# Reshaping a Nanobody Against an Actinomycete DapH/DapD/GlmU-Related Protein

## The surface and the starting binder

The nanobody covered a compact patch near the target's C-terminal end, where an exposed strand runs beside several loops. The target is a DapH/DapD/GlmU-related protein from Actinomycetes, and the sequence used may be one domain of it. All structures and binding outcomes described here were computed, not measured.

Target sequence: MTGCFINFDAVFLDPAPITLGNHVQIGPRCQLLTPLHPMEDHEARKAGVESAGPITIGNNVWLGGGVIVCPNVTIGDNVVIGAGSVVTRDIPSHTFAAGYPARVKREI

Starting nanobody: QVQLVESGGGLVQPGRSLRLSCAASGYDDKIVVMAWYRQAPGKQRELVASISYRGRTEYADSVKGRFTISRDNGKNTVYLQMNSLKPEDTAVYYCNVDASDYWGQGTQVTVSS

Here is the predicted structure of the unmutated complex.
Amino acid sequence: MTGCFINFDAVFLDPAPITLGNHVQIGPRCQLLTPLHPMEDHEARKAGVESAGPITIGNNVWLGGGVIVCPNVTIGDNVVIGAGSVVTRDIPSHTFAAGYPARVKREI
Amino acid sequence: QVQLVESGGGLVQPGRSLRLSCAASGYDDKIVVMAWYRQAPGKQRELVASISYRGRTEYADSVKGRFTISRDNGKNTVYLQMNSLKPEDTAVYYCNVDASDYWGQGTQVTVSS
Repeated sequence: MTGCFINFDAVFLDPAPITLGNHVQIGPRCQLLTPLHPMEDHEARKAGVESAGPITIGNNVWLGGGVIVCPNVTIGDNVVIGAGSVVTRDIPSHTFAAGYPARVKREI
Repeated sequence: QVQLVESGGGLVQPGRSLRLSCAASGYDDKIVVMAWYRQAPGKQRELVASISYRGRTEYADSVKGRFTISRDNGKNTVYLQMNSLKPEDTAVYYCNVDASDYWGQGTQVTVSS
């Protein structure tokens, strides 16, 4: 990867791979989180069962400050994520997405 | 109330074709991106193809050259033409709009030799 910039206090939890393309700009306090714990299986969660889902970010992507990216998410090329968004699903290339959860708002 | 209704699935032999459609209703504004996902038993839901309002498409590598996504902007309907079907294409197919949390019941595609 080349041309990437990662701002202050970004968190990368990578028990599964986090892959960045070229020219990725990561705003301050972004969190890329690959760990998973059981949500519905209360006994497994109590027992400390965990897994992980990878995160892939394409080329020429800007994550606004405070963006959280959840496990098992692919963000395409030429994407902008609005500050403070929580990305729970794949984001297609050439879009702006924002919100809690992030949704595509416009084509760019 | 947002609704997504998928249709067109079925049981077919390898090498055959199916055409899926999905109608989206309950949207007042332009739908920017429409997409097809699929989920096979024991696997996570994965992107198959997407198409933007302006016609930009993306495909999973596993379906490139075999599947074609299209949309009718006037009807808020997305289609998936699936040619040269393989057993590994067996899954429930779901449509999605604008990376939202809304999912319909899906449509089952079974490719059996």

Residues are numbered sequentially along each chain. On the target, the strand residues were Thr95 and Arg103 through Glu107, and the loops supplied Arg89 to Pro92, His94 and Ile108. The patch was rich in positive charge, with Glu107 as an acidic spot among basic neighbors and Pro92 as a small nonpolar one.

In the starting model, the binder's Arg54 and Arg56 both formed salt bridges with the target's Glu107, and Ser52 hydrogen-bonded to it. Binder Val32 lay against the target's Val104, Arg106 and Glu107, while Val33 met Pro92. In CDR3, Asp98 paired backbone to backbone with the target's Val104, and Asp101 formed a salt bridge with Arg89.

Each design below was compared with the parent, meaning the best design up to that point.

## 1. Arg54→Asp

This change in CDR2 brought a large predicted loss, so the parent stayed as it was. The binder's Arg54 had met the target's Glu107 through a salt bridge, side-chain packing and a hydrogen bond from its own backbone. With Asp54, the model gave no dependable placement for the residue. The likely reason is charge: aspartate sets a negative group against the negative Glu107.

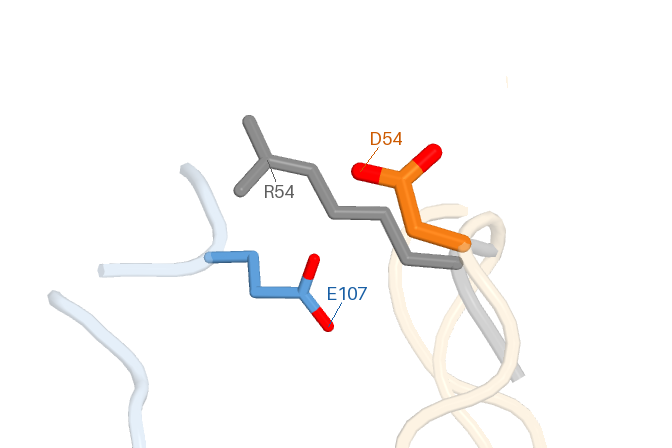
Close-up of Arg54→Asp beside the target's Glu107, with the old side chain in gray, the new one in orange and the target in blue. Dashes in these pictures mark polar contacts in a single prediction; only those that persist from model to model count as bonds in the text.

## 2. Lys30→Met/Asp98→Asn/Ala99→Gln

The modelled interface improved greatly with these three changes, and the design became the new parent. Binder Met30 came lightly near the target's Val104, Lys105 and Arg106, where Lys30 had no steady contact. Asn98 still lay against Val104 but lost the backbone pairing, and Gln99 settled on Pro92. The whole pose shifted: binder Asp29 gained a salt bridge with Lys105 and contact with Arg103, and Val32 reached Thr95, while Glu58 lost its hydrogen bond to Ser93. Removing a positive charge near the target's basic residues may have helped, but the three changes cannot be separated.

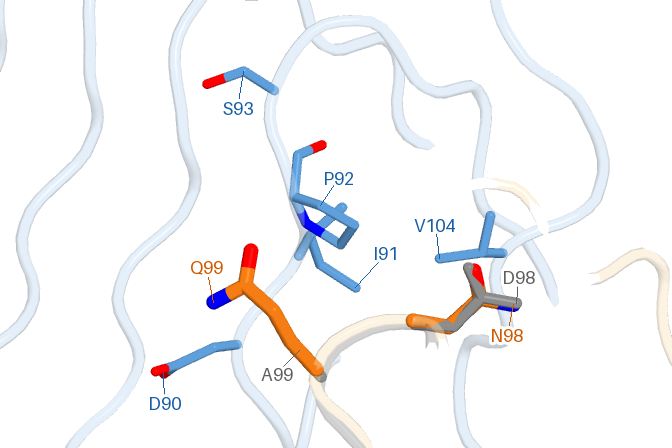
Close-up of Ala99→Gln and Asp98→Asn near the target's Asp90, Ile91, Pro92, Ser93 and Val104, with the old binder laid onto the new pose.

## 3. Tyr102→Phe

Here the outcome was a large predicted loss, and the parent was kept. Tyr102, in CDR3, had no steady contact with the target, whereas Phe102 lay against the target's Arg103. The pose moved as well. Binder Asn98 and Gln99 gained hydrogen bonds to the target's Val104 and Asp90, but Asp29 left Arg103, Val32 left Thr95, and Tyr53 lost its backbone hydrogen bond to Glu107. Only a hydroxyl had been removed, and the contacts do not show what it had been doing.

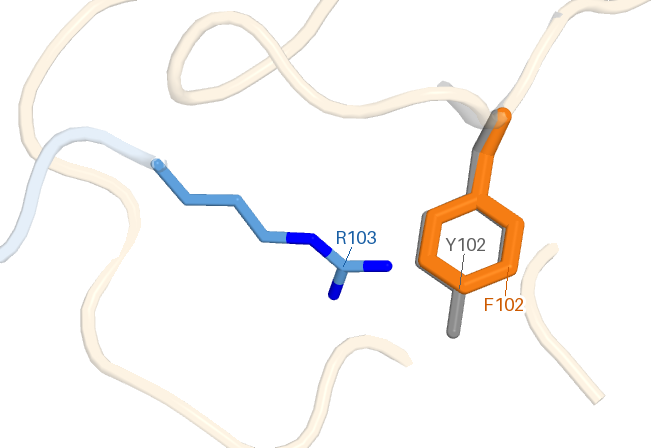
Close-up of Tyr102→Phe near the target's Arg103, with the old binder laid onto the new pose.

## 4. Arg56→Lys

Predicted binding was greatly reduced by this CDR2 change, and the parent was retained. The binder's Arg56 had rested on the target's His94 while forming a salt bridge with Glu107. Lys56 could not be placed with confidence. Since lysine is also positive, charge alone does not seem to be enough; arginine's larger, flatter head group may suit this spot between His94 and Glu107 better.

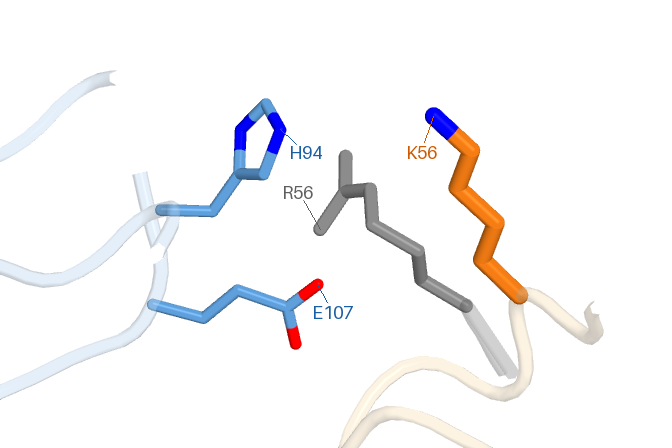
Close-up of Arg56→Lys near the target's His94 and Glu107.

## 5. Tyr53→Phe

This design showed a large predicted loss and was not carried forward. The backbone of Tyr53 had hydrogen-bonded to the target's Glu107; Phe53 only grazed that residue. Elsewhere, binder Glu58 regained its hydrogen bond to Ser93, and Asn98 gained two to Val104. Against that, Asp29 lost contact with Arg103, Val32 with Thr95, and the Arg54 side chain its hydrogen bond to the backbone of Glu107. The missing hydroxyl was the only chemical difference, yet no direct contact explains its importance.

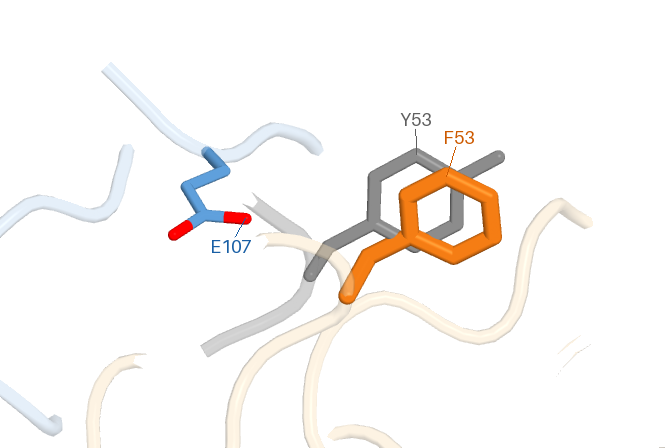
Close-up of Tyr53→Phe beside the target's Glu107.

## 6. Arg54→Lys

Predicted binding was essentially unchanged, so the parent kept its place. In the parent, Arg54 met the target's Glu107 with hydrogen bonds from both its backbone and its side chain. Lys54 kept the backbone bond and the packing but lost the side-chain bond. Lysine's positive charge beside Glu107 probably made up for much of that difference.

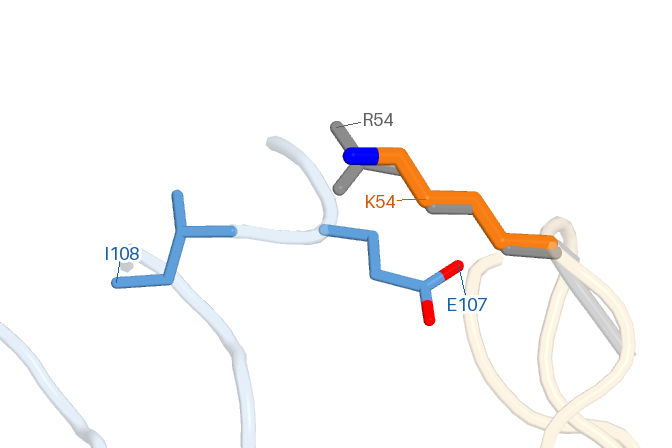
Close-up of Arg54→Lys near the target's Glu107 and Ile108.

## 7. Gln99→Met

A plain predicted gain followed, and this design became the parent. Gln99, near the tip of CDR3, had rested on the target's Pro92. Met99 covered both Pro92 and the neighboring Asp90. The inference is that a flexible, nonpolar side chain suits the surface around Pro92 better than a polar amide does.

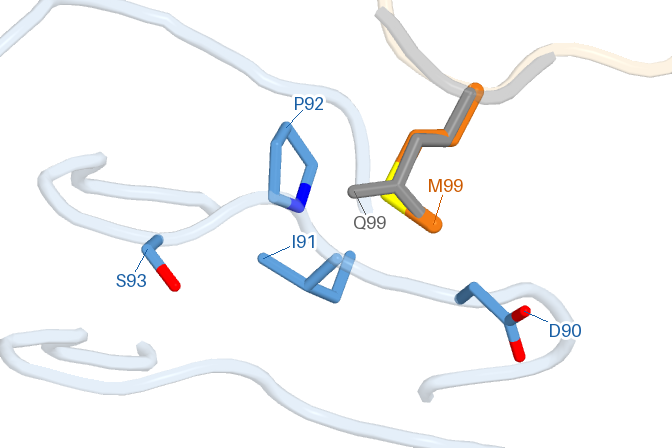
Close-up of Gln99→Met near the target's Asp90, Ile91, Pro92 and Ser93.

## 8. Val32→Ile/Arg54→Leu/Ser100→Gly

Together, these changes produced a large predicted loss, and the parent was left in place. Binder Ile32 kept its contacts with the target's Val104, Arg106 and Glu107 but lost Thr95. Leu54 retained the backbone hydrogen bond to Glu107 without the side-chain one, and Gly100 gave up a light touch on Arg89. Binder Asp29 also lost its salt bridge with Lys105. Losing the positive charge opposite Glu107 may have contributed, though the combination hides each change's share.

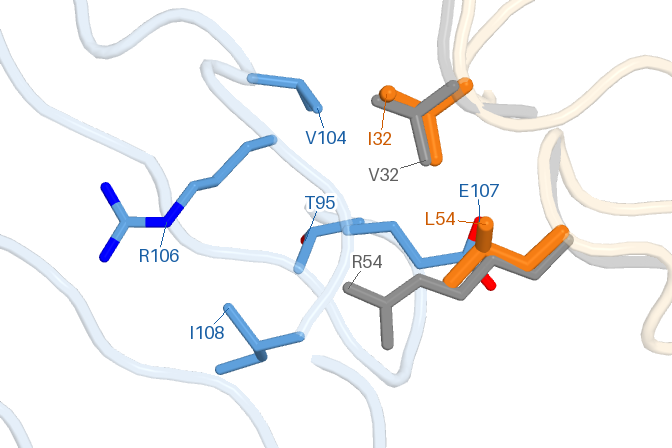
Close-up of Val32→Ile and Arg54→Leu near the target's Thr95, Val104, Arg106, Glu107 and Ile108.

## 9. Asp101→Glu

The modelled interface improved plainly, and this change was carried forward into a new parent. Asp101 had formed a salt bridge with the target's Arg89 and lain against it. Glu101 kept the packing, but the salt bridge was no longer seen. The contacts therefore do not account for the gain; the longer side chain may simply fit better against Arg89.

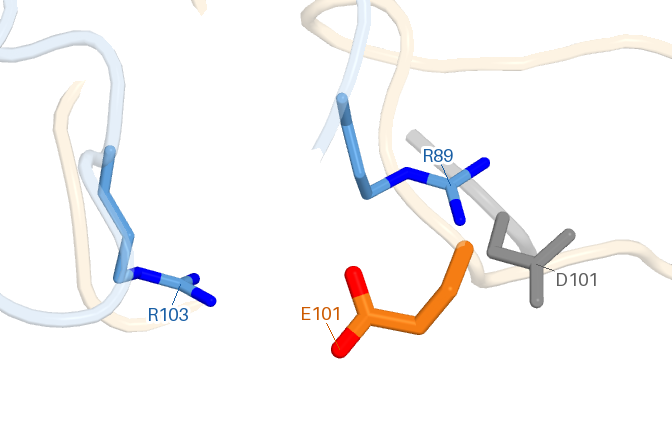
Close-up of Asp101→Glu near the target's Arg89 and Arg103.

## 10. Tyr27→Asn/Val32→Leu/Met99→Arg

The result was a large predicted loss, with the parent unchanged. Before, binder Tyr27 had hydrogen-bonded to the target's Arg103, Val32 had covered Thr95, Val104, Arg106 and Glu107, and Met99 had lain on Asp90, Ile91 and Pro92. None of the three replacements had a reliable modelled position. Arg99 put a charged group where a nonpolar one had met Ile91 and Pro92, which may have hurt, but no single change can be blamed.

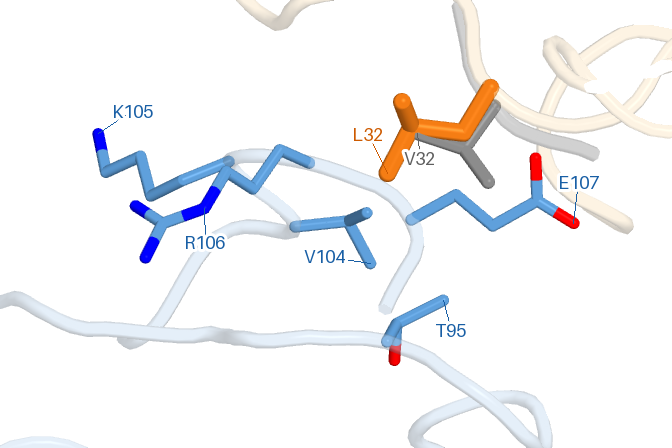
Close-up of Val32→Leu near the target's Thr95, Val104, Lys105, Arg106 and Glu107.

## 11. Ser100→Gly

This single change in CDR3 gave a plain predicted loss, and the parent remained. Ser100 had made only slight contact with the target's Arg89. Gly100 formed a hydrogen bond to Arg89 from its backbone, which might have looked like an advantage. The contacts do not explain the poorer prediction, and the extra bond evidently did not compensate for whatever was lost.

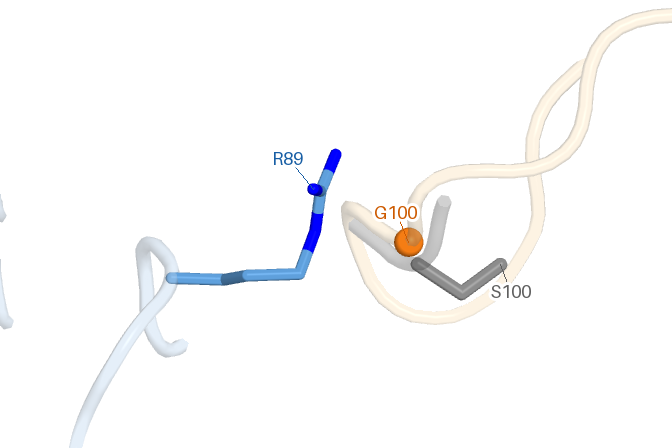
Close-up of Ser100→Gly beside the target's Arg89.

## 12. Ser52→Glu/Tyr53→Glu/Ser100→Thr

Predicted binding fell sharply with this set, so the parent was retained. Binder Ser52 and the backbone of Tyr53 had each hydrogen-bonded to the target's Glu107, while Ser100 sat lightly near Arg89. The model could not settle on positions for the new residues. Two added glutamates near the negative Glu107 would be expected to repel it, although the design does not show how much each change mattered.

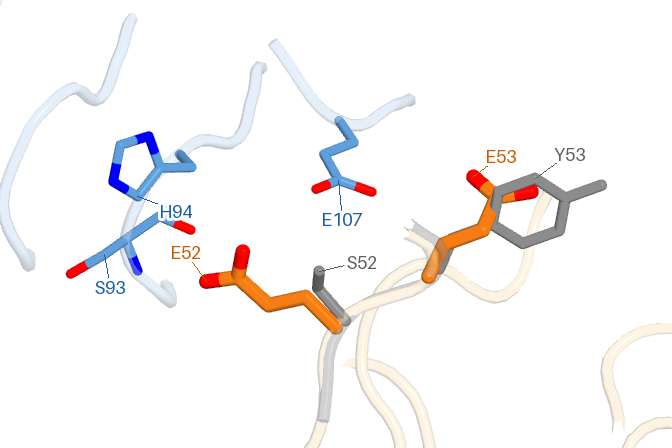
Close-up of Ser52→Glu and Tyr53→Glu near the target's Ser93, His94 and Glu107.

## 13. Met30→Glu/Met99→Thr/Ser100→Gly

The modelled interface deteriorated plainly, and the parent was kept. Binder Met30 had lain against the target's Arg106; Glu30 moved to Lys105 instead. Thr99 gained a side-chain hydrogen bond to the backbone of Asp90 but lost contact with Ile91, and Gly100 had no steady partner. Asp29 lost its salt bridge with Lys105, and Val32 lost Thr95. Glu30 may have competed with the like-charged Asp29 for Lys105. Ser100→Gly had already been unfavorable alone, so the other two changes cannot be judged separately.

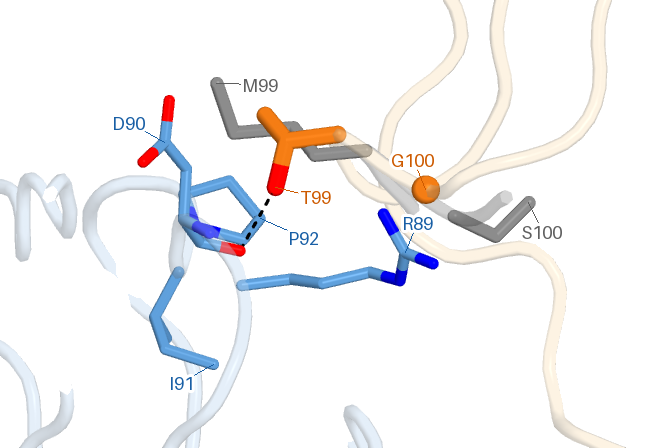
Close-up of Met99→Thr and Ser100→Gly near the target's Arg89, Asp90, Ile91 and Pro92.

## 14. Ser100→Lys

A large predicted loss came with this change, and the parent stood. The small, neutral Ser100 had brushed the target's Arg89. Lys100 instead brought its positive charge close to Arg103, and binder Asp29 lost its salt bridge with Lys105. Repulsion between like charges is the likely reason.

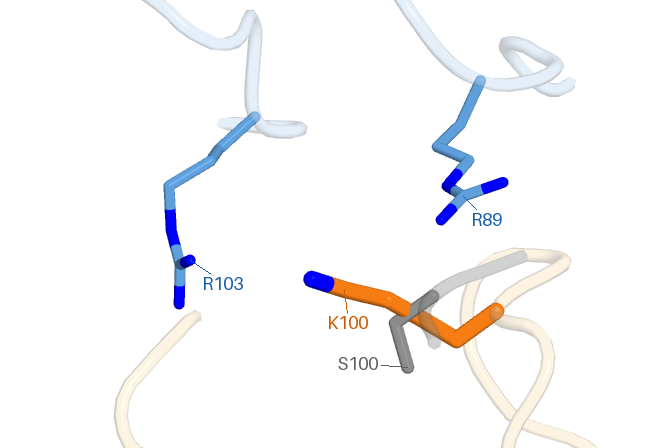
Close-up of Ser100→Lys near the target's Arg89 and Arg103.

## 15. Tyr27→Arg/Tyr53→Phe/Glu101→Gln

This combination led to a large predicted loss and was set aside. Binder Arg27 lost the hydrogen bond Tyr27 had made to the target's Arg103. Phe53 kept its backbone bond to Glu107, and Gln101 added a hydrogen bond to Arg89 while still lying against it. Asp29 lost its salt bridge with Lys105. Placing Arg27 near Arg103 could be unfavorable through like charge, but Tyr53→Phe had also been costly alone in an earlier parent, so the cause remains shared.

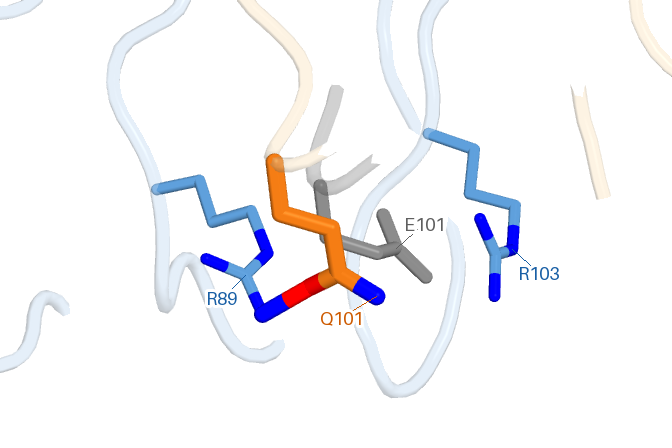
Close-up of Glu101→Gln near the target's Arg89 and Arg103.

## 16. Arg56→Tyr

Predicted binding was plainly reduced, and the parent did not change. Tyr56 still lay against the target's His94, as Arg56 had, but it could not form the salt bridge with Glu107. Binder Met30 also lost Arg106, Val32 lost Thr95, and Arg54 lost its side-chain hydrogen bond to the Glu107 backbone. The likeliest reason is the missing positive charge: an aromatic ring could serve His94 but not Glu107.

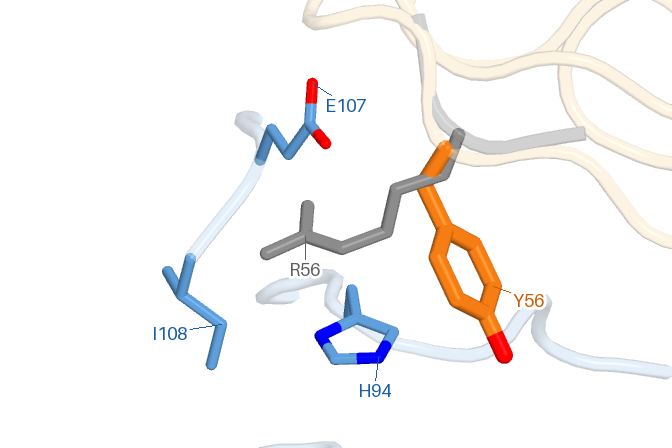
Close-up of Arg56→Tyr near the target's His94, Glu107 and Ile108.

## 17. Asn98→Gly

This CDR3 change gave a large predicted loss, leaving the parent in place. Asn98 had rested its side chain on the target's Val104. Gly98 paired with Val104 backbone to backbone instead, and the pose shifted. Binder Val33 reached Val104, Arg54 formed a salt bridge with Glu107, and Glu58 met Pro92, but Met30, Val32 and Tyr53 lost contacts with Arg106, Thr95 and Glu107 respectively. The loss of the side chain at position 98 probably mattered more than the new backbone bond.

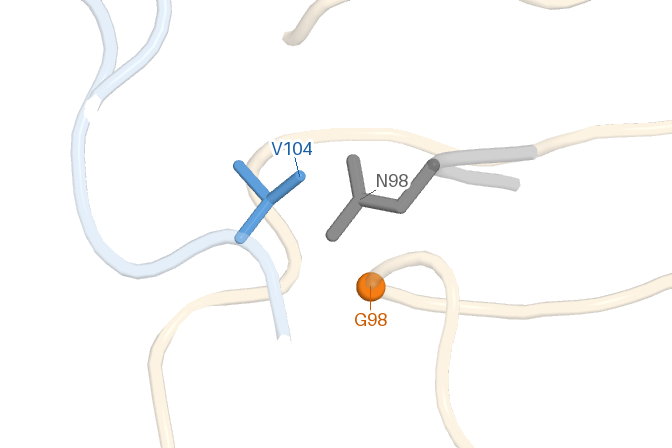
Close-up of Asn98→Gly beside the target's Val104.

## 18. Glu101→Gln

Predicted binding held level, so the parent was kept. Gln101 lay against the target's Arg89 just as Glu101 had. The two side chains are similar in size but differ in charge, which suggests that a negative charge is not essential here.

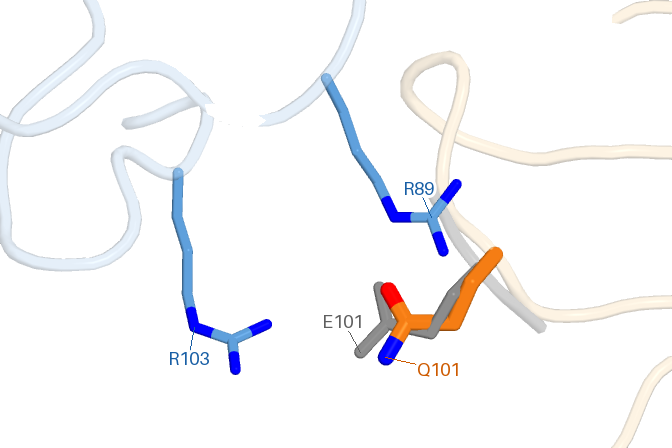
Close-up of Glu101→Gln near the target's Arg89 and Arg103.

## The best design and what this target wants

The best design overall was the one from design 9, a large predicted improvement on the start. It carried Lys30→Met, Asp98→Asn, Ala99→Met and Asp101→Glu.

Best nanobody: QVQLVESGGGLVQPGRSLRLSCAASGYDDMIVVMAWYRQAPGKQRELVASISYRGRTEYADSVKGRFTISRDNGKNTVYLQMNSLKPEDTAVYYCNVNMSEYWGQGTQVTVSS

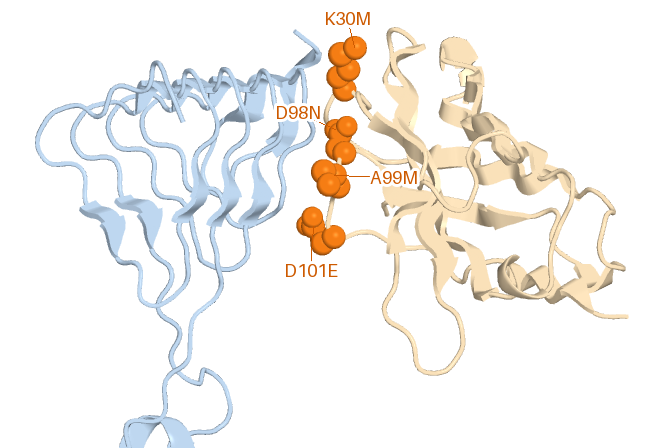
The whole final complex, with the target in pale blue, the binder in pale orange and the side chains that differ from the start as orange spheres.

The predictions favored positive charge facing the target's Glu107. At binder position 54, arginine and lysine were equivalent, aspartate was strongly unfavorable, and leucine appeared only in a losing combination. Position 56 was stricter: arginine outperformed both lysine and tyrosine. Acidic residues at 52 and 53 are best avoided, though they were tried only together.

Around Pro92, the predictions favored methionine at position 99 over glutamine. Arginine and threonine there appeared only in losing groups. Asparagine at 98 was favored over glycine, while its advantage over aspartate came within a group. The same caution applies to methionine at 30 and to keeping Val32, whose isoleucine and leucine replacements were never isolated.

Near the target's Arg89 and Arg103, serine suited position 100 better than glycine, and added positive charge there is best avoided. At 101, a longer side chain was favored over aspartate, with glutamate and glutamine equivalent. The tyrosines at 53 and 102 were worth keeping over phenylalanine, although the contacts do not reveal why. Tyr27 also looks worth keeping, with less certainty, because it was changed only alongside other residues.

A new contact was no guarantee of a better prediction: glycine at 98 and at 100 each gained a backbone hydrogen bond, yet both designs lost ground.